# A nanobody against a bacterial DUF2241 protein

Let us begin with an aspartate. It sat on a helix of our target, a bacterial DUF2241 domain-containing protein, with an arginine close by and a patch of alanines just beyond it. That meeting of charge and small hydrophobic side chains was the surface our nanobody faced. Every structure and binding effect I describe came from computation, and none was measured.

Here is the target: MAGISDLNVLLAGLRPEPDPIRYGFVTGPAARLDPIAGQALMRFVEAEGVTLILPFDDALAAGLEPIFPCRRITLAIHSSLEAVGFIARVAAVLAAEGIGCNPVAGYFHDHVFVPEDRLGDALAALKALARASGREFD

And here is the starting nanobody: DVQLVESGGGVVQPGGSLRLSCVASGYTVSDLVLGWYRQAPGKEREKVAHILLSGRTEYADSAKGRFTISRDESKNTVYLQMNSLRPEDTAAYYCRAFNVLLGRDYWGQGTLVTVSS

Backbone model:
């Protein structure tokens, strides 16, 4: 497996990088969504249909009904898919702050989608986690 | 481990004020997500106020405009200033800390606030 799996290295090297684009979640049958899926960050098959994460305004312009206006934070450290505890610690600090979080594991990075009005608080929380971990594990 | 000790509770008349203190030991307050919760008899514990890691403060609707949460890093202490107290504020008040590094919650033993004429 590629990437880092050591939890201490991951937490100390956690570098939250916000995406300037506002995103939303849509759902529908594949036939409706596949024409726009090339613009999506994520396509995921569920029993109810296909889920996409799209730029919010692109979803609106396509006549779709996006929900959960949100911002993406990429955790820029290259994390292994086999890493244990990394996303759990990220989710725990956001939960302690009352911030909703929707993680997506990429091949190279974990990403979290937070409510658009909580971006500043989420970034501060993740940076605090990284600083505290760096002090402890240097 | 983090230890939390609350103080400052007591009996007060409606419209009065109290200042609750929570002294943290074993960890610095700057690395903690800090808050105050309360539990009235027969009710579930509810959040009253907290300080985000960004430094922003948030309050329950019932506390807005009357209560102020703050911290003093030099004394490793978090405060809840409670003004314009009402009988419905009667409860045990608990300090809560989430340790960012350990990913764990810690709670104090509580301090009782009684608002009655």
């Amino acid at each position: 497996m590629a990437g880092i799996s050591d939890l201490n290295v991951l937490l100390a090297g956690l570098r939250p990088e916000p995406d300037p684009i506002r995103y939303g979640f849509v759902t529908g049958p594949a036939a409706r969504l596949d024409p726009i899926a090339g613009q999506a960050l994520m396509r995921f098959v569920e029993a109810e249909g296909v889920t996409l994460i799209l730029p919010f305004d692109d979803a609106l312009a396509a006549g779709l009904e996006p929900i959960f206006p949100c911002r993406r934070i990429t955790l820029a450290i290259h994390s292994s898919l086999e890493a244990v505890g990394f996303i759990a610690r990220v989710a725990a600090v956001l939960a302690a702050e009352g911030i909703g979080c929707n993680p997506v594991a990429g091949y190279f990075h974990d990403h979290v989608f937070v409510p658009e009005d909580r971006l500043g608080d989420a970034l501060a929380a993740l940076k605090a986690l990284a600083r505290a971990s760096g002090r402890e594990f240097d | 481990d983090v230890q939390l000790v609350e103080s400052g509770g007591g009996v007060v008349q409606p419209g009065g004020s109290l200042r609750l203190s929570c002294v943290a030991s074993g960890y610095t307050v700057s690395d903690l997500v800090l808050g105050w919760y309360r539990q009235a008899p027969g009710k579930e514990r509810e959040k009253v106020a907290h300080i985000l890691l960004s430094g922003r403060t948030e309050y329950a609707d019932s506390a807005k405009g009357r209560f102020t949460i703050s911290r003093d890093e030099s004394k490793n202490t978090v405060y809840l200033q409670m003004n314009s107290l009402r009988p419905e504020d009667t409860a045990a008040y608990y300090c809560r800390a989430f340790n960012v590094l350990l990913g764990r919650d810690y709670w104090g033993q509580g301090t009782l606030v009684t608002v009655s004429s």

Numbering runs sequentially along each chain, with no antibody scheme. The aspartate was D121, and its arginine neighbor, in a loop, was R118. The nanobody's CDR2 covered this corner: S54 hydrogen-bonded to D121, R56 and E58 formed salt bridges with D121 and R118 respectively, and L52 and L53 lay against the target's E97. From CDR1, D31 paired with the target's R135, and V33 touched A96 and E97. CDR3 laid F98, V100 and L101 across the helices, with backbone hydrogen bonds to the target's R89.

Each mutant was made from the best design so far, which I will call the template, and was compared with it.

## L52H, R96G and L101N

This triple mutant ranked far worse, and the template stayed. It could not be placed reliably on the target, so we have only the old contacts to read. L52 had rested against the target's E97 and D121, the binder's R96 had grazed the target's A96, and L101 had covered A132, S133, E136 and F137. Making both leucines polar may have cost hydrophobic contact, but no single mutation could be blamed.

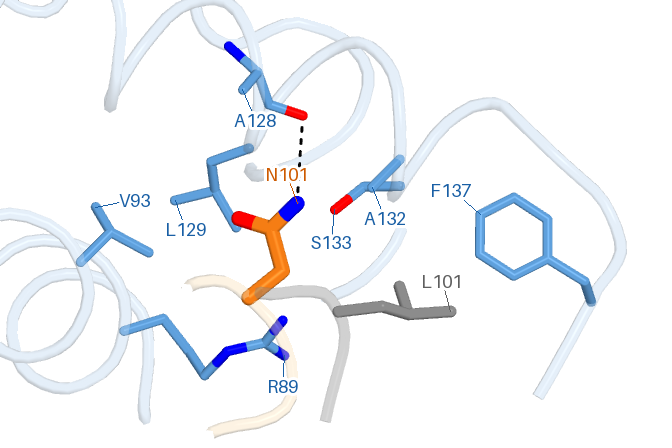
L101N near the target's R89, A132, S133 and F137, with the old side chain in gray, the new one in orange and target residues in blue. Each close-up shows one of several predicted models, with close polar atoms joined by dashes; some don't hold up in repeat predictions, and the text doesn't count them.

## L52V and R56Q

With L52V and R56Q together in CDR2, predicted binding was far weaker, and no dependable complex emerged. Valine shortened the side chain that had reached the target's E97 and D121, while glutamine removed the charge that had paired with D121. Either or both could have mattered.

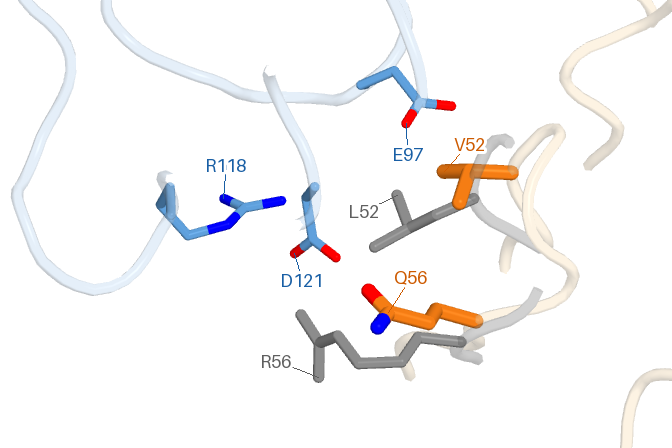
L52V and R56Q laid onto the template's pose, beside the target's E97, R118 and D121.

## G103P

G103P, in CDR3, was predicted to impair binding severely. The glycine had only brushed the target's R89, so lost contact hardly explained why the mutant found no convincing position. Proline restricts the backbone and lacks an amide hydrogen, and I would guess that it disturbed the loop.

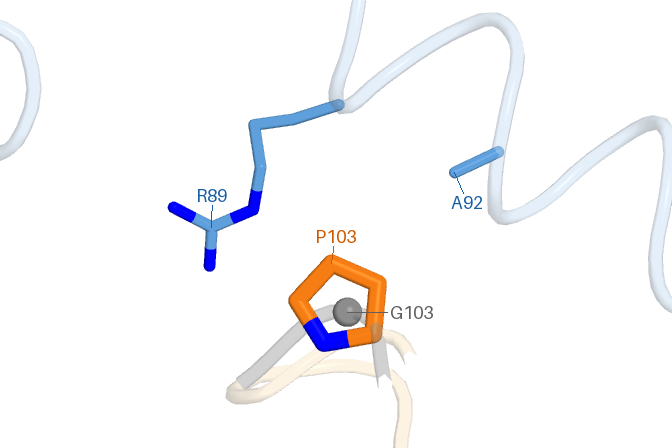
G103P beside the target's R89 and A92.

## S54W

The S54W mutant ranked far worse. Serine had offered a small hydroxyl to the target's D121, and with tryptophan there the binding mode became uncertain. The large ring probably could not fit where that hydrogen bond had been made.

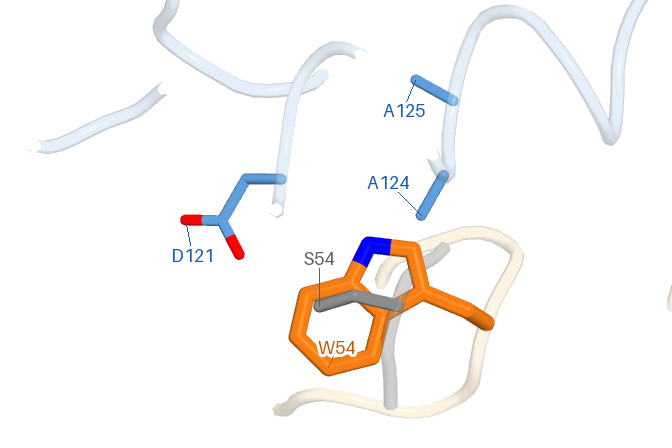
S54W with the target's D121, A124 and A125.

## L53V

Predicted binding was weaker with L53V, so the starting design remained the template. Valine kept both the backbone hydrogen bond and the side-chain contact with the target's E97, but no longer reached A125 and A128. The binder's R56 settled against D121, evidently without making up the difference. Alanines leave a shallow hydrophobic surface, and valine seemed too short to cover it.

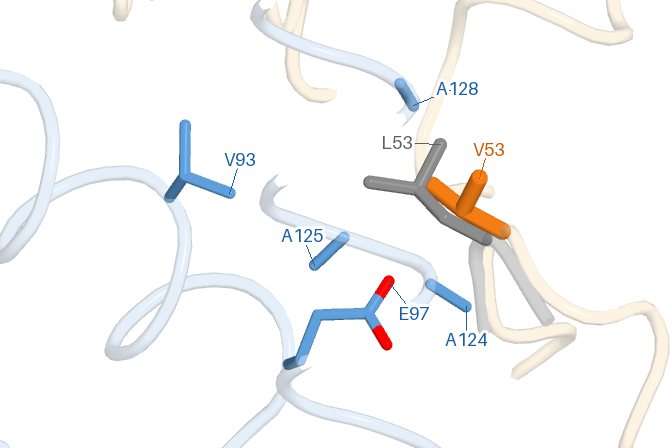
L53V among the target's E97, A124, A125 and A128.

## R56F

On its own, R56F was predicted to impair binding greatly, and the model gave no trustworthy arrangement. Arginine had made a salt bridge with the target's D121, though it also sat near the like charge of R118. Phenylalanine removed that repulsion but had no polar group for the aspartate, which was plausibly the larger cost.

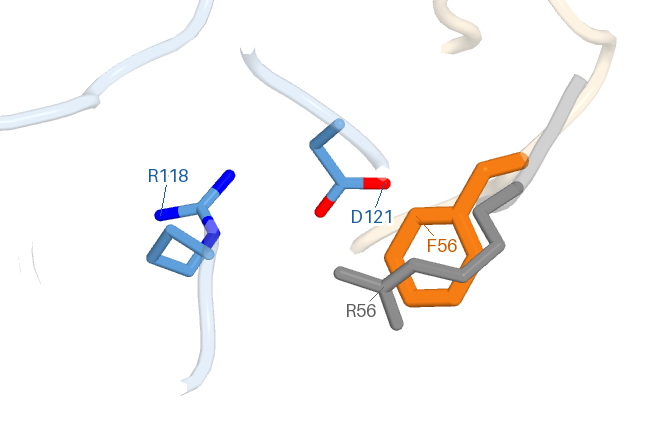
R56F laid onto the template's pose, next to the target's R118 and D121.

## L53W

L53W ranked far worse than the template. Leucine had fitted against the target's E97, A125 and A128, whereas the tryptophan mutant could not be docked with any certainty. Perhaps the double ring was more than this shallow patch could hold.

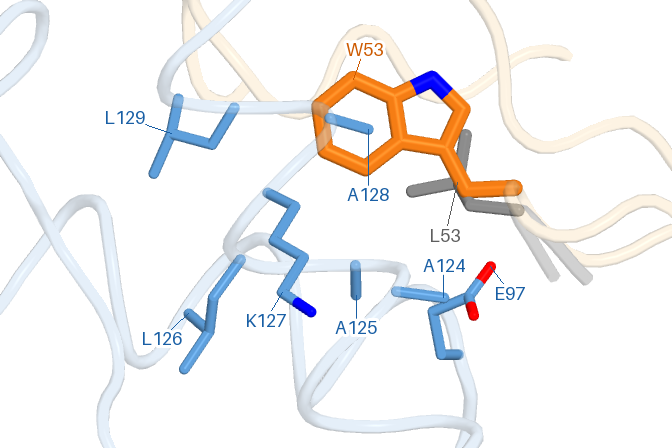
L53W laid onto the template's pose, near the target's E97, A124, A125 and A128.

## L52V and F98Y

Pairing L52V with F98Y made predicted binding far weaker, again without a reliable complex. F98, in CDR3, had lain on the target's A92, V93 and A96, a nonpolar surface with little to offer a tyrosine hydroxyl. But L52V shortened the contact with E97 and D121 as well, and it had already appeared in a poorly ranked pair, so we could not convict the tyrosine.

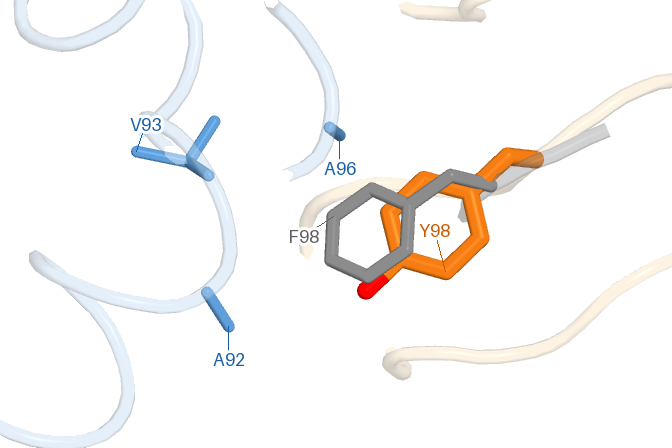
F98Y over the target's A92, V93 and A96.

## R56V

R56V also ranked far worse, leaving the template unchanged and the mutant's placement unresolved. The salt bridge to the target's D121 was replaced by a small nonpolar side chain. Since phenylalanine had fared similarly, size seemed less important than the lack of a polar partner for the aspartate.

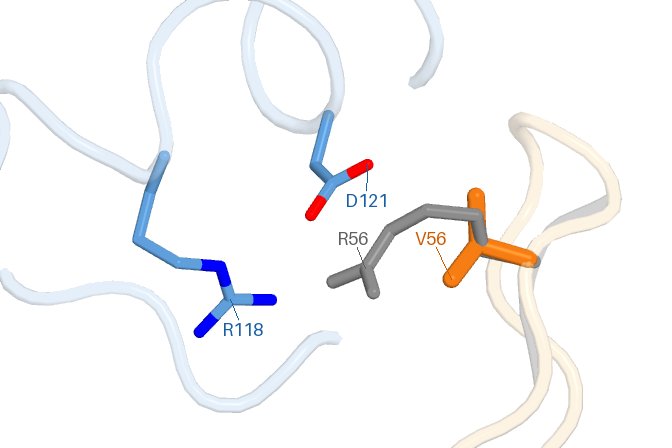
R56V beside the target's R118 and D121.

## L53F and G103Q

Together, L53F and G103Q were predicted to improve binding, and this mutant became the template. F53 preserved leucine's contacts, including the backbone hydrogen bond to the target's E97, and extended to A124. A flat ring may have suited the alanine patch, reaching farther than valine with less bulk than tryptophan. Q103 leaned on the target's R89, which glycine had scarcely met.

Elsewhere, the binder's D31 gained contact with A132 and S54 drew against D121, while E58 moved clear of that aspartate's like charge. V33 lost touch with A96, and F98 with A92. With both mutations arriving at once, neither could claim the gain alone.

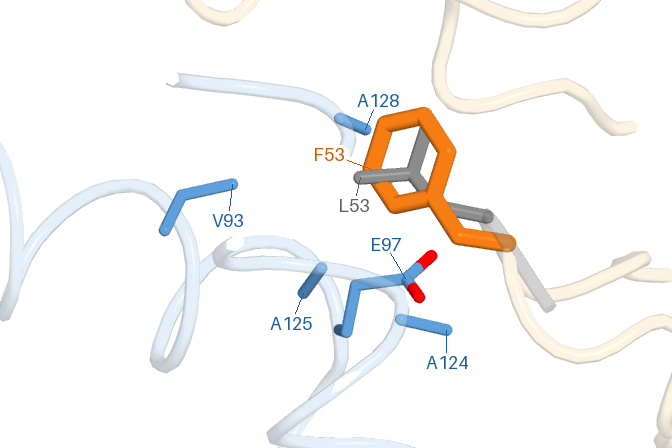
L53F with the target's E97, A124, A125 and A128.

## F98W

With F98W, predicted binding was stronger, and the mutation was carried forward. In the template, F98 had held steady contact only with the target's A96, but tryptophan spanned A92, V93 and A96. The broader ring presumably covered this hydrophobic helix face more fully.

Its neighbors shifted too. The binder's V100 reached A128, and Q103 now hydrogen-bonded to R89, including its backbone, although D31 lost its contact with A132. Here we could credit a single mutation, whose effect seemed to spread along CDR3.

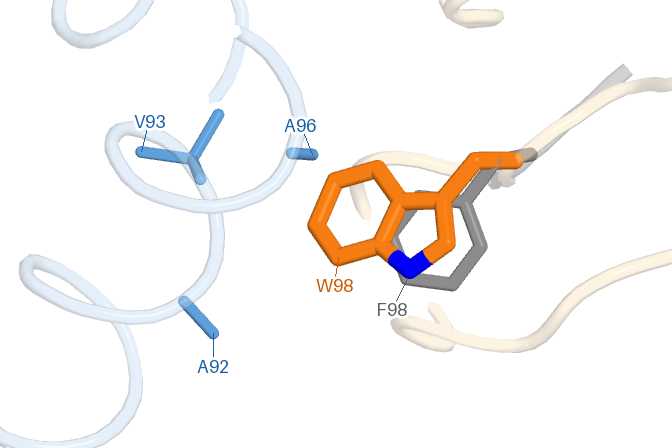
F98W over the target's A92, V93 and A96.

## V33I, R56S and D105E

The mutant carrying V33I, R56S and D105E ranked better and took over as the template. In CDR1, isoleucine kept the contact with the target's E97 and recovered A96. S56 exchanged the salt bridge to D121 for a hydrogen bond and removed a positive charge near R118, while the binder's E58 regained its salt bridge with that arginine. Position 105, in CDR3, made no consistent contact before or after.

We could not apportion the credit, but we did learn that arginine was dispensable at position 56 in this setting. Serine still gave the aspartate a polar partner, as phenylalanine and valine could not.

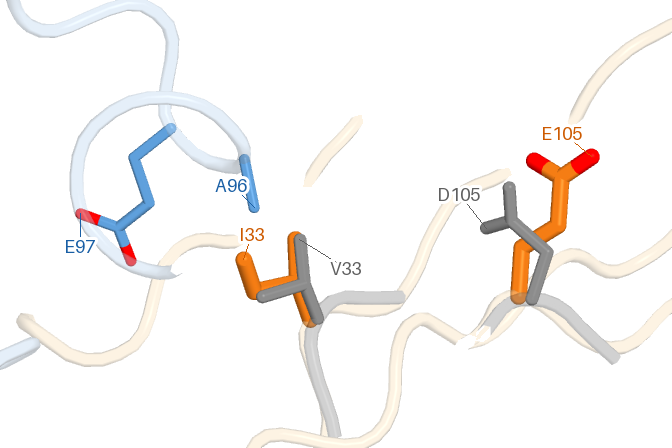
V33I and D105E, shown with the target's A96 and E97.

## V100M

V100M made predicted binding far weaker, and was dropped. Methionine touched the same target residues as valine, V93, A128 and L129, and even added a backbone hydrogen bond to R89. However, the binder's W98 lost V93, and Q103 lost its hydrogen bond to the R89 backbone. The longer side chain may have nudged the loop out of place, though these contacts only partly explained so large an effect.

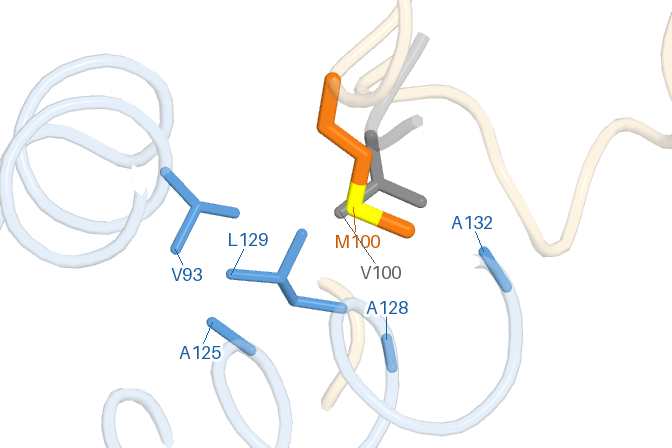
V100M among the target's V93, A128 and L129.

## F53A, W98F and L101I

Combining F53A, W98F and L101I was predicted to impair binding heavily, and no credible complex formed. Alanine removed the ring covering the target's A124, A125 and A128. Phenylalanine undid the earlier gain over A92, V93 and A96, and isoleucine reshaped the side chain against A132 and E136. Lost hydrophobic coverage was a reasonable explanation, but the individual costs remained unknown.

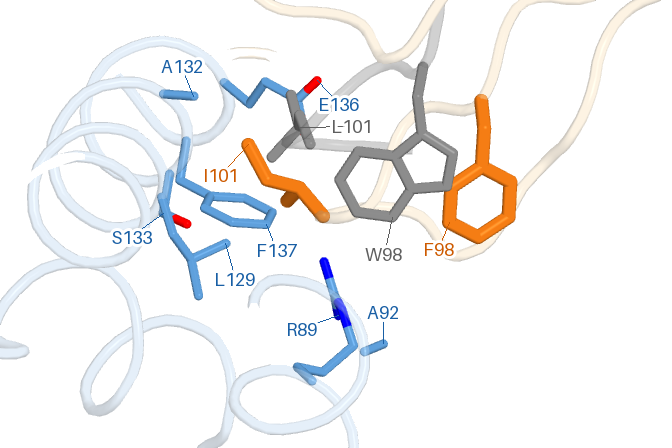
L101I and W98F with the target's R89, A92, A132 and E136.

## I33R

The I33R mutant ranked worse, so isoleucine stayed. Arginine made a salt bridge with the target's E97 and a hydrogen bond to the backbone of A96, which looked attractive. Yet isoleucine's nonpolar contact with A96 disappeared, as did the links from the binder's S56 to D121 and from E58 to R118. The new salt bridge apparently came at the expense of CDR2's fit.

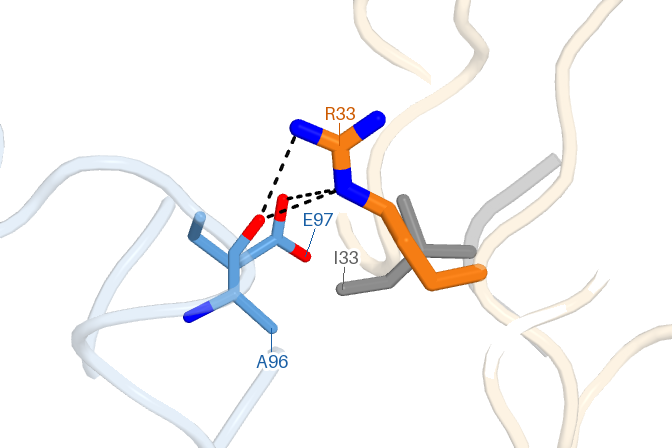
I33R beside the target's A96 and E97.

## L101F

L101F left predicted binding about the same, and the template was retained. Phenylalanine kept the backbone hydrogen bond to the target's R89 and the contacts with A132 and E136, and added S133 and F137. This edge of the site seemed to have room for a ring without rewarding it.

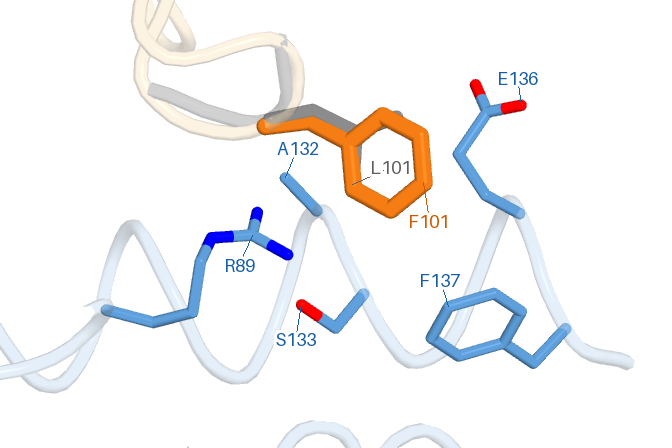
L101F near the target's R89, A132, S133, E136 and F137.

## What this target wants

The best design carried V33I, L53F, R56S, F98W, G103Q and D105E. It ranked far better than the start, and its interface was predicted with confidence.

Its sequence was: DVQLVESGGGVVQPGGSLRLSCVASGYTVSDLILGWYRQAPGKEREKVAHILFSGSTEYADSAKGRFTISRDESKNTVYLQMNSLRPEDTAAYYCRAWNVLLQREYWGQGTLVTVSS

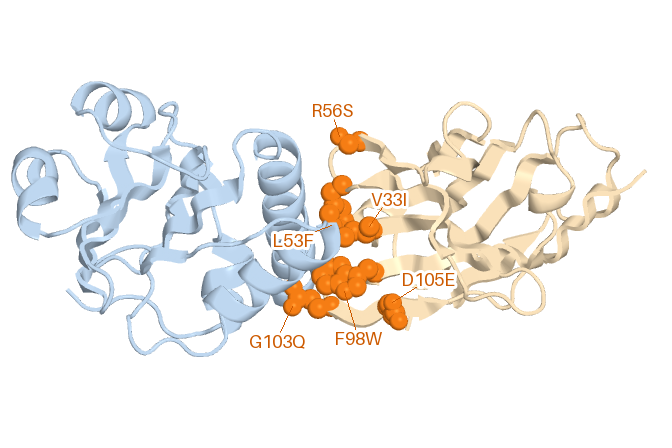
The whole final complex, with the target in pale blue, the binder in pale orange and the side chains that differ from the start as orange spheres.

So what should you take away? The predictions favored hydrophobic side chains sized to the target's shallow helical patches: tryptophan at binder position 98 over A92, V93 and A96, and compact valine at 100 against V93, A128 and L129. Phenylalanine at 53 over A124, A125 and A128, and isoleucine at 33 beside A96, belonged to that picture, though each arrived with other mutations. Position 101 accepted leucine or phenylalanine, and every mutant that replaced L52 ranked far worse, albeit never with that change alone.

Around those patches, the predictions favored polar partners for the target's charged residues. Serines at binder positions 54 and 56 met D121, E58 met R118, D31 met R135, and Q103 met R89, while the backbone at 53 and 101 bonded to E97 and R89 respectively.

They argued against tryptophan at 53 or 54, valine at 53, nonpolar side chains at 56, methionine at 100, proline at 103 and arginine at 33. In these models, an added contact could cost more than it brought when the neighboring residues lost theirs.